Side-chain changes in a nanobody directed at an HxlR-type protein

The target was a bacterial HTH hxlR-type domain-containing protein.

Target sequence: MKTEKKGLWEELRQDFMQTGGCPVSATIAVIGGKWKPVILYLISHEINRFGEMHGMICGISKKMLTDQLRELERDGIIERKVFAEMPPRVEYYMTEKGRTLRPIILSMREWGLKYAFGEGH

Starting nanobody (VHH), numbered sequentially along the chain: EVQLVESGGGLVQPGGSLTLSCAASGSIPSDDVMAWYRQAPGKKRELVAGIFRDGTAVYADSVKGRFTISRDNAKNSVYLQMNSLRAEDTAVYYCAVFDPEYNEVTHWGQGTLVTVSS

Backbone model:
């Protein structure tokens, strides 16, 4: 086993022992899946009402969007704000913790533009 | 399944008072708003008042100060106290469950008629 590979193996092992799992996997548990990165992208750009997100995200059901938003709220990534006006209105906002995910979400978008959609028009 | 049953409608003179009641059967989501709508002849149905589970109430400008919405969460019931009634308050009044996330009513009652006339 090469020295570089052995060093990486020990780093990963220490991560598992200190955290009870891989840090990359822990991040995916919070923002992973088909929908959560797109939802966070929209909310961070003030597309933050349920009807707006449901209309923008092709193929998501109302039930799925509801479940995804509740999971993100439970994980402390977004907050739900209710405005007592006529008619009542609900908006979603990134929390301080949630805003720290912006570089990750933007990197996902950049990769998708370059390698999934943009190369070789 | 949620079913809504209104009661308390009737004929009342201008300046009079009336209390509408709505009993809900079934489970109402905690984020949903119990509401009263009304529809006068030839007009669109309009939101009159809404009340959140925590008791926060909202009112249309046309009824503010005259109408009071309240709820009893233990009885799954909502009430509309209508004071200083005017002829223009004549309408069929509907109890409703409003979902502020979808901006839509998910359940309607069958309505109760309120007539304000001399």
């Amino acid at each position: 086993m090469k020295t570089e590979k052995k060093g990486l193996w020990e780093e990963l092992r220490q991560d598992f022992m200190q955290t009870g799992g891989c840090p990359v996997s822990a991040t995916i548990a919070v923002i992973g899946g088909k929908w959560k990165p797109v939802i966070l992208y929209l909310i961070s750009h003030e597309i933050n009402r349920f009807g707006e997100m449901h209309g923008m995200i092709c193929g998501i059901s109302k039930k799925m969007l509801t479940d995804q938003l509740r999971e993100l709220e439970r994980d402390g990534i977004i907050e739900r704000k209710v405005f007592a006006e006529m008619p009542p209105r609900v908006e979603y906002y990134m929390t301080e913790k949630g805003r720290t995910l912006r570089p990750i979400i933007l990197s996902m978008r950049e990769w998708g533009l370059k390698y999934a959609f943009g190369e070789g028009h | 399944e949620v079913q809504l049953v209104e009661s308390g409608g009737g004929l009342v003179q201008p300046g009079g008072s009336l209390t509408l009641s709505c009993a809900a059967s079934g489970s109402i989501p905690s984020d949903d708003v119990m509401a009263w709508y009304r529809q006068a002849p030839g007009k669109k149905r309009e939101l009159v008042a809404g009340i959140f589970r925590d008791g926060t109430a909202v009112y249309a400008d046309s009824v503010k100060g005259r109408f009071t919405i309240s709820r009893d969460n233990a009885k799954n019931s909502v009430y509309l106290q209508m004071n200083s009634l005017r002829a223009e308050d004549t309408a069929v009044y509907y109890c409703a469950v409003f979902d502020p996330e979808y901006n839509e009513v998910t359940h309607w009652g069958q309505g109760t008629l309120v007539t304000v006339s001399s």

Every structure and binding outcome described here was predicted by computation, and none was measured.

1. The first variant made the change F98W in CDR3 of the starting design, which served as the template until a better variant replaced it. Binder F98 had rested against target P87 and P88. Predicted affinity fell sharply, and the change was discarded. No reliable binding pose emerged, but the larger indole may have been difficult to accommodate against this proline loop.

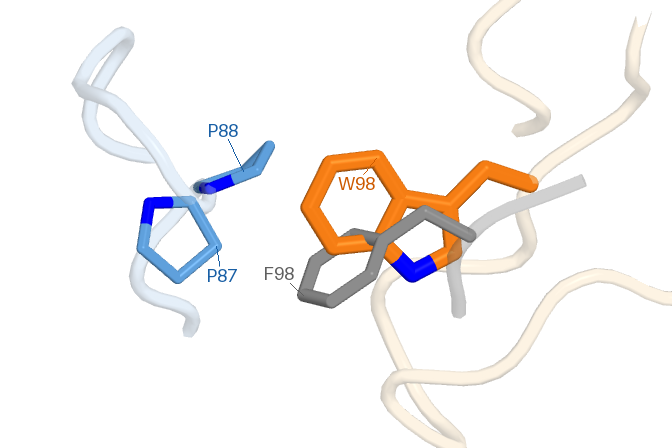
Binder change F98W beside target P87 and P88, with the old side chain in gray, the new one in orange and target residues in blue. The close-ups each come from a single predicted structure, whose polar contacts are dashed; the discussion ignores those that don't recur across predictions.

2. Y59W in CDR2 was combined with N103F in CDR3. Both original residues lay at the rim of the interface, Y59 grazing target M86 and N103 grazing target P87. The calculation disfavored the pair. The complex could not be modelled with confidence, so the cost could not be traced to either enlarged side chain.

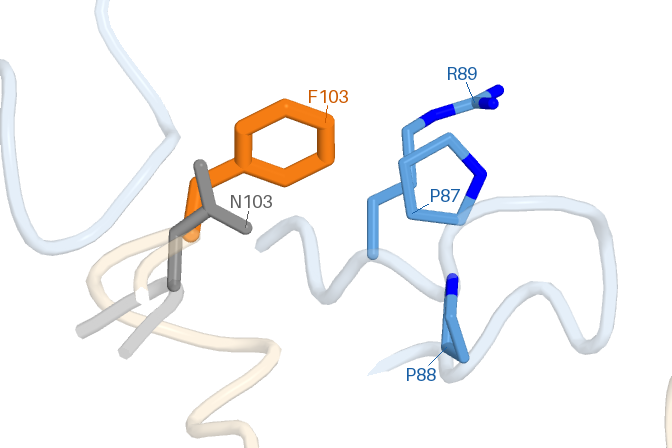
Binder change N103F with target P87, P88 and R89.

3. V33F in CDR1 was paired with T56N in CDR2. V33 had packed against target P88, while T56 had only brushed target A84. Together the changes were predicted to be helpful, and this variant became the template. The new residues kept the same partners, although binder D31 lost its packing against target R80, and binder V58 its packing against target E85. A phenyl ring may have covered the proline better than valine did, but neither change was tested alone.

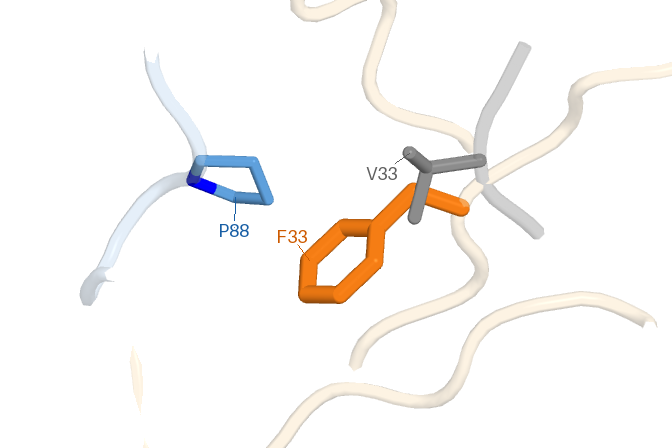
Binder change V33F next to target P88.

4. F98Y added a hydroxyl to the CDR3 ring that lay against target P87 and P88. This was predicted to diminish binding, and the template kept its phenylalanine. Y98 still met both prolines, and binder N103 gained a hydrogen bond to target R49, so the contacts did not explain the decline. One possibility was the cost of partly shielding a hydroxyl from water.

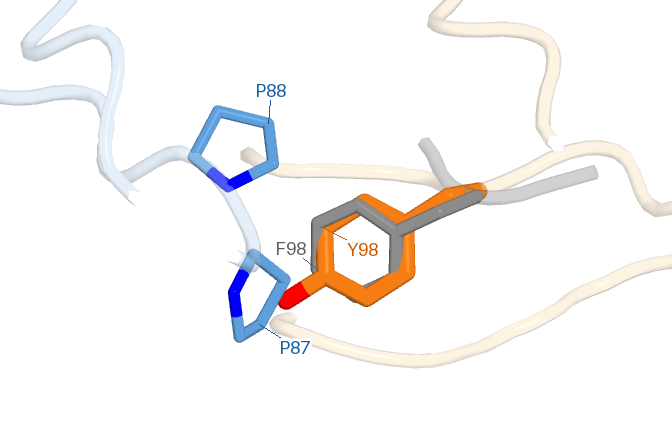
Binder change F98Y with target P87 and P88.

5. The changes Y59M and F98I replaced two aromatic residues, the first in marginal contact with target M86 and the second seated on target P87 and P88. The variant was strongly disfavored by the calculation and gave no dependable pose. Branched isoleucine was plausibly a poor substitute for a flat ring against the prolines, although the methionine could also have contributed.

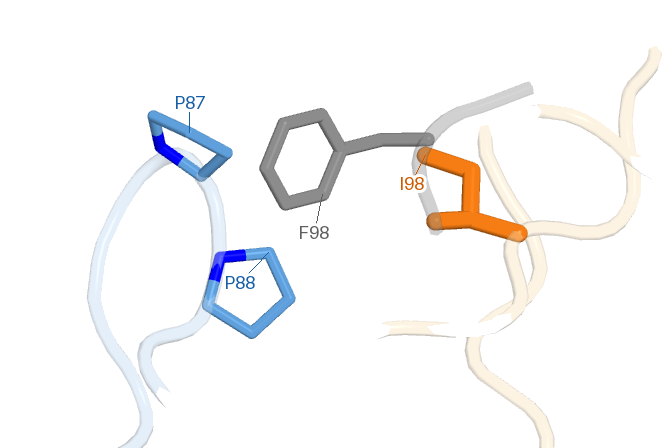
Binder change F98I beside target P87 and P88.

6. Y102F removed the hydroxyl from a CDR3 tyrosine that packed against target F50 and formed a hydrogen bond with target T66. Predicted affinity rose, and the change was carried forward. F102 retained the contact with F50 while giving up the hydrogen bond. This suggested that the ring was the useful part, and that the bond had not repaid the cost of taking its polar groups out of water.

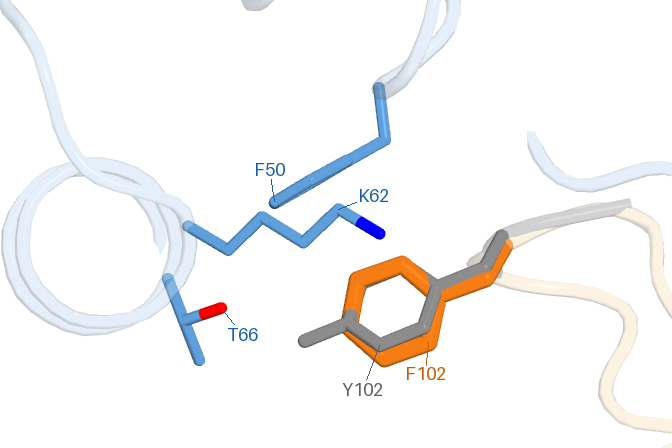
Binder change Y102F among target F50, K62 and T66.

7. F33W enlarged the CDR1 ring lying on target P88, while F102Y restored tyrosine at the position facing target F50. The combination was predicted to be harmful and was not retained. W33 spread across target M86, P87 and P88, and Y102 met target F50 and K62 and regained the hydrogen bond to T66. Binder P100 also reached target V90. The returning hydroxyl may account for the decline, in line with variant 6, which left the effect of tryptophan uncertain.

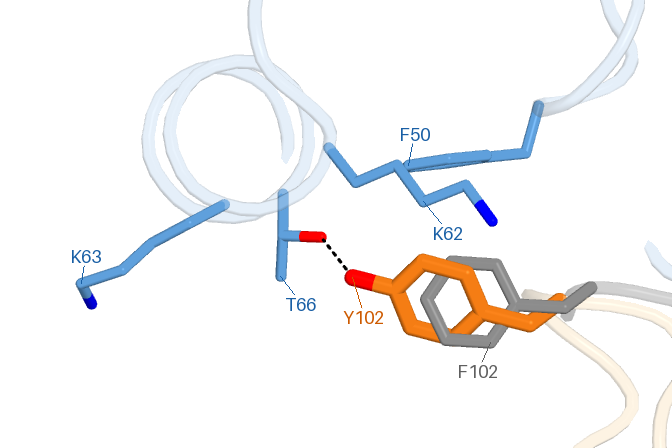
Binder change F102Y with target F50, K62, K63 and T66.

8. F33V returned valine to the position over target P88, and Y59L replaced the tyrosine that skimmed target M86. Predicted affinity fell relative to the template. Both contacts persisted, while binder V58 gained packing against target E85, and binder P100 against target R89 and V90. Read alongside variant 3, the result suggested a preference for phenylalanine over valine at position 33, although each comparison included a second change.

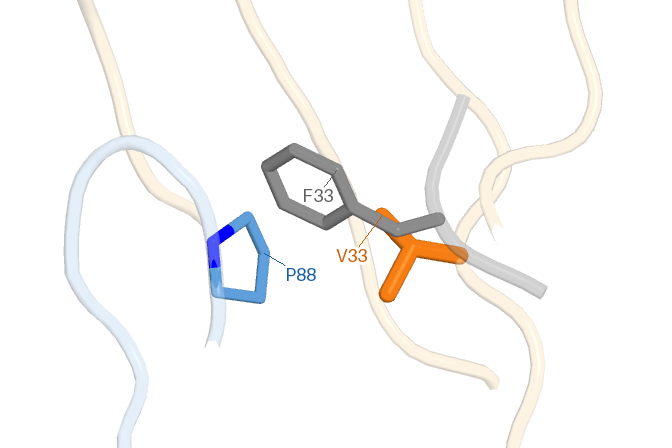
Binder change F33V next to target P88.

9. F52M in CDR2 was made together with F98Y. F52 had spanned target V82, A84 and P88, and F98 had covered target P87 and P88. The pair was predicted to diminish binding greatly. M52 reached V82 and A84 but no longer P88, while Y98 kept both prolines. Added packing by binder D31, V58 and P100 did not compensate. Because F98Y alone had cost less on an earlier template, the loss of the ring bridging the target's strand and loop probably added to the damage.

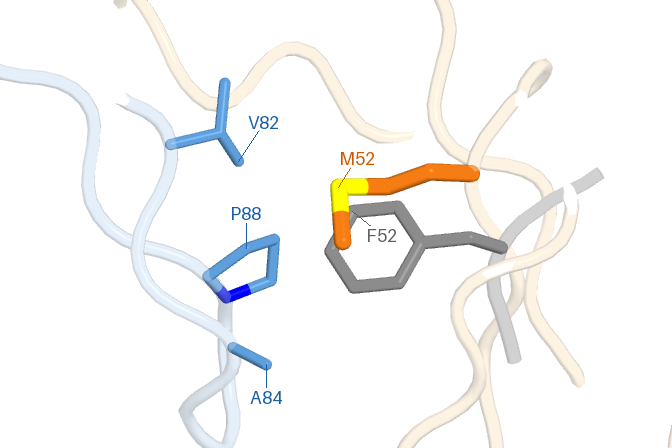
Binder change F52M with target V82, A84 and P88.

10. The single change F33Y placed a hydroxyl on the CDR1 ring that contacted target P88. The calculation strongly disfavored it, and no trustworthy pose was obtained. The tip of the ring may have occupied a space with too little room, or no suitable partner, for a polar group.

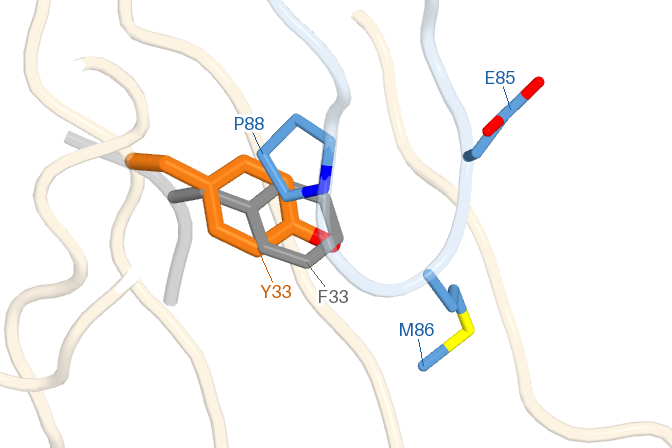
Binder change F33Y near target E85, M86 and P88.

11. E101Y exchanged a CDR3 glutamate for tyrosine. E101 had packed against target F50 and Y92, with a salt bridge to target R80 and a hydrogen bond to Y92. Predicted affinity dropped steeply, and the nanobody could not be placed with confidence. A bulky, neutral ring could not reproduce the charge pairing with arginine, which was a likely cause.

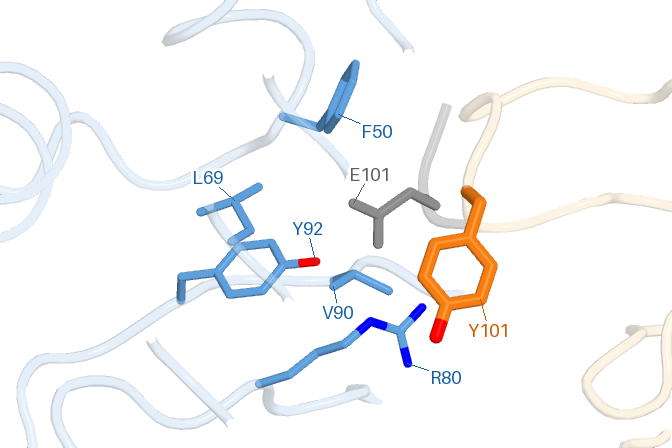
Binder change E101Y, laid onto the template's pose, with target F50, L69, R80, V90 and Y92.

12. Two CDR1 changes, D31Q and F33M, were made at once. D31 had formed a salt bridge with target R80, and F33 had lain on target P88. This variant was predicted to be very harmful to binding, and its pose was unresolved. The loss of the negative charge, of the aromatic face, or of both could have been responsible.

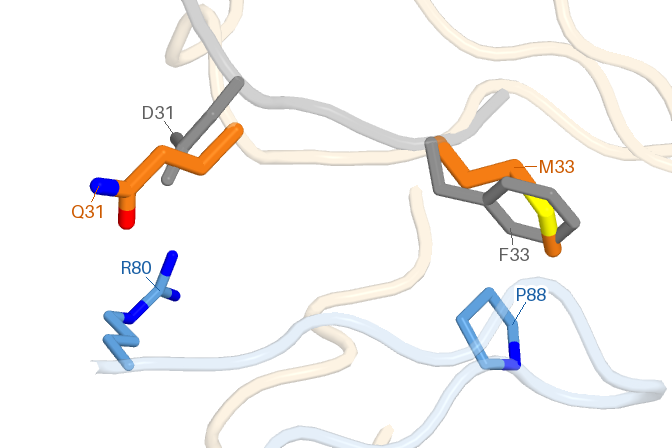
Binder changes D31Q and F33M, laid onto the template's pose, with target R80 and P88.

13. In CDR3, F98L replaced the ring against target P87 and P88, and P100A replaced a proline that also touched P88. A large fall in predicted affinity followed, with no convincing model of the complex. Leucine lacked the flat face of phenylalanine, and alanine may have loosened the binder's loop, but the two effects could not be separated.

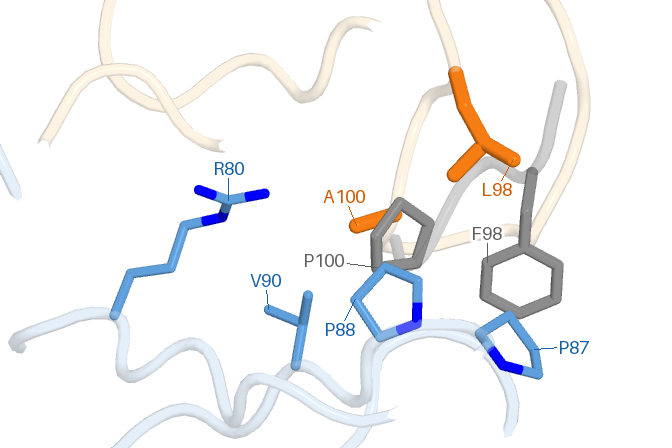
Binder changes P100A and F98L with target R80, P87, P88 and V90.

14. F98Y was next combined with N103E. F98 had rested on target P87 and P88, while N103 had made only glancing contact with target R49 and P87. The pair was predicted to boost binding, and both changes entered the template. Y98 preserved the proline contacts, and E103 formed a salt bridge with R49. Since F98Y alone had been disfavored in variant 4, the new charge pair was the likelier source of the gain, although that comparison involved an earlier template and N103E was never tested alone.

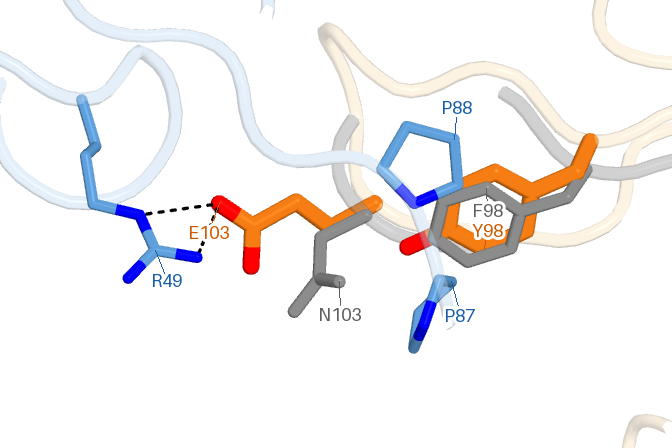
Binder changes F98Y and N103E with target R49, P87 and P88.

15. Y98L put an aliphatic side chain in place of the ring covering target P87 and P88. It was heavily disfavored by the calculation, and tyrosine stayed. L98 lost P87 and scarcely reached P88. Aromatic faces often stack well against proline rings, and hydrophobicity alone seemed insufficient here. Together with the tryptophan variant, this pointed to a need for a ring the size of phenylalanine or tyrosine.

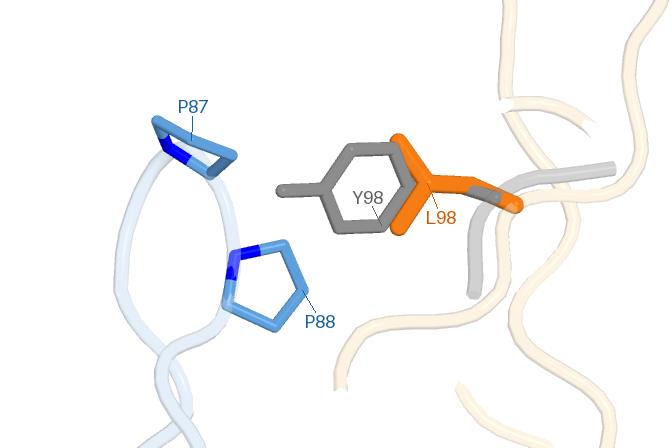
Binder change Y98L beside target P87 and P88.

16. P100L and E101L introduced adjacent leucines into CDR3. In this template P100 touched target P88, while E101 packed against target F50 and Y92, hydrogen-bonded to Y92 and formed salt bridges with target R70 and R80. Predicted affinity fell substantially. L100 contacted target V82, P88 and V90, and L101 contacted target F50 and T66. Binder Y98 and E103 also gained hydrogen bonds to the target backbone at P88 and V90, respectively. These additions apparently could not offset the loss of the carboxylate, the rigid proline, or both.

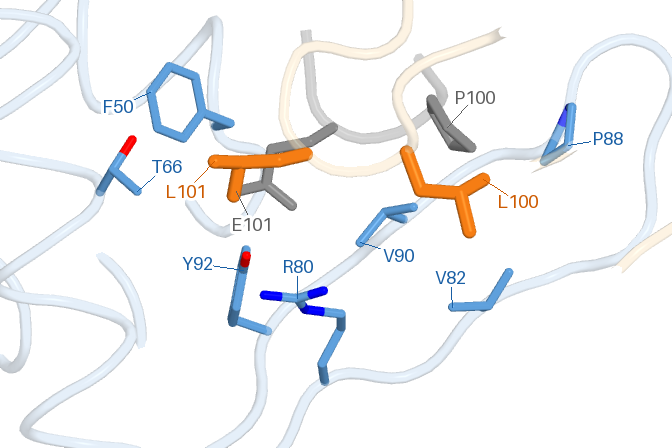
Binder changes E101L and P100L with target F50, T66, R80, V82, P88, V90 and Y92.

17. E103D shortened the acidic side chain paired with target R49. The change was predicted to be harmful, so glutamate was retained. D103 still formed the salt bridge, and binder P100 gained contact with target V90, leaving no obvious explanation in the contacts. The extra methylene of glutamate may have allowed a less strained approach to the arginine.

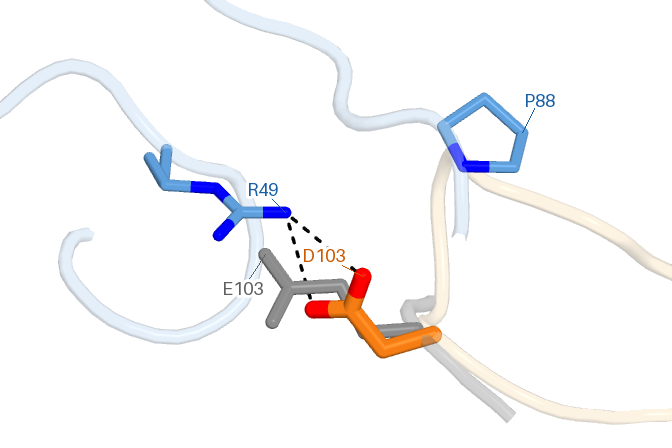
Binder change E103D with target R49 and P88.

18. F102K replaced the ring against target F50, and E103N neutralized the partner of target R49. The calculation disfavored this variant by a wide margin. K102 still lay against F50, but N103 made no salt bridge and only grazed target P87. Binder D31 gained packing against target R80, as did binder P100 and E101 against target V90. Removing an acid while adding a base probably suited this arginine- and lysine-rich surface poorly, and the missing ring may also have mattered.

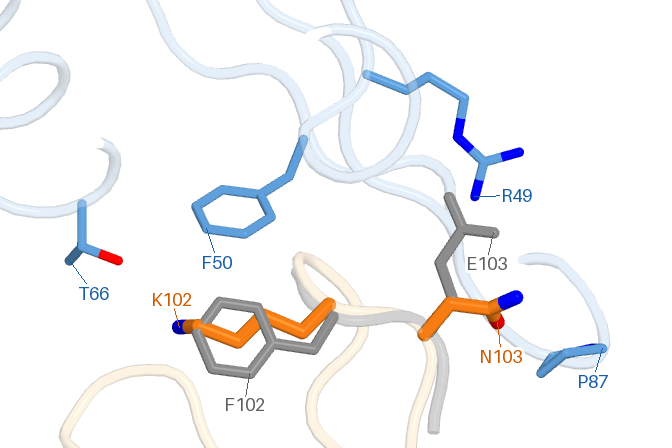
Binder changes F102K and E103N with target R49, F50, T66 and P87.

19. P100N removed the proline resting on target P88, and E101D shortened the glutamate that engaged target F50, R70, R80 and Y92. Binding was predicted to be greatly diminished. The pose shifted, with N100 making a backbone hydrogen bond to target R80 and D101 keeping F50, R80 and the hydrogen bond to Y92 but losing R70. Binder F102 moved from target F50 to P88, which binder Y98 no longer contacted. A more flexible loop, a shorter acid, or both may have displaced the neighboring rings.

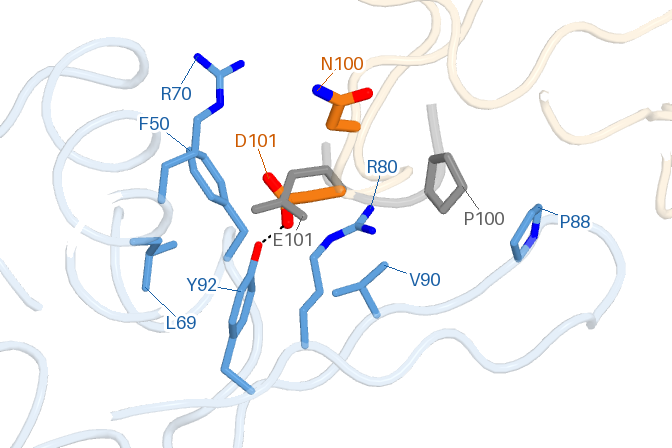
Binder changes E101D and P100N with target F50, L69, R70, R80, P88, V90 and Y92.

The best design overall was variant 14, which carried V33F, T56N, F98Y, Y102F and N103E. The calculation strongly favored it over the starting nanobody, although confidence in its predicted interface was only moderate.

Final sequence: EVQLVESGGGLVQPGGSLTLSCAASGSIPSDDFMAWYRQAPGKKRELVAGIFRDGNAVYADSVKGRFTISRDNAKNSVYLQMNSLRAEDTAVYYCAVYDPEFEEVTHWGQGTLVTVSS

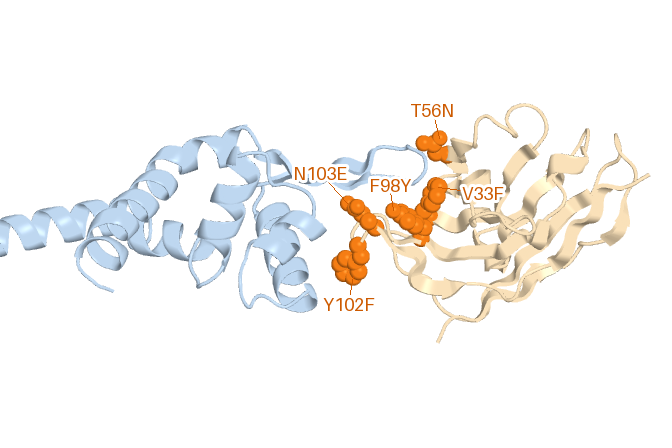
The whole final complex, with the target in pale blue, the binder in pale orange and the side chains that differ from the start as orange spheres.

The predictions favored a binder that surrounded the target's P87 and P88 loop with aromatic rings of moderate size. These were phenylalanine at binder positions 33 and 52 and phenylalanine or tyrosine at 98, with tyrosine favored only in the company of E103. Binder L47, V58 and P100 completed the nonpolar contact with this loop. The first two were never varied, and the proline was replaced only in double changes, all strongly disfavored.

Beside this patch, the predictions favored phenylalanine at binder position 102 against target F50, and acids facing the target's arginines. Binder E101 engaged target R70, R80 and Y92, and binder E103 paired with target R49, where glutamate was preferred to aspartate. The calculations argued against adding a hydroxyl at 33 or 102, placing tryptophan or an aliphatic residue at 98, and removing or shortening either glutamate. Extra contacts were a poor guide to predicted affinity, which appeared to depend more on ring shape against the prolines and on well-placed negative charge.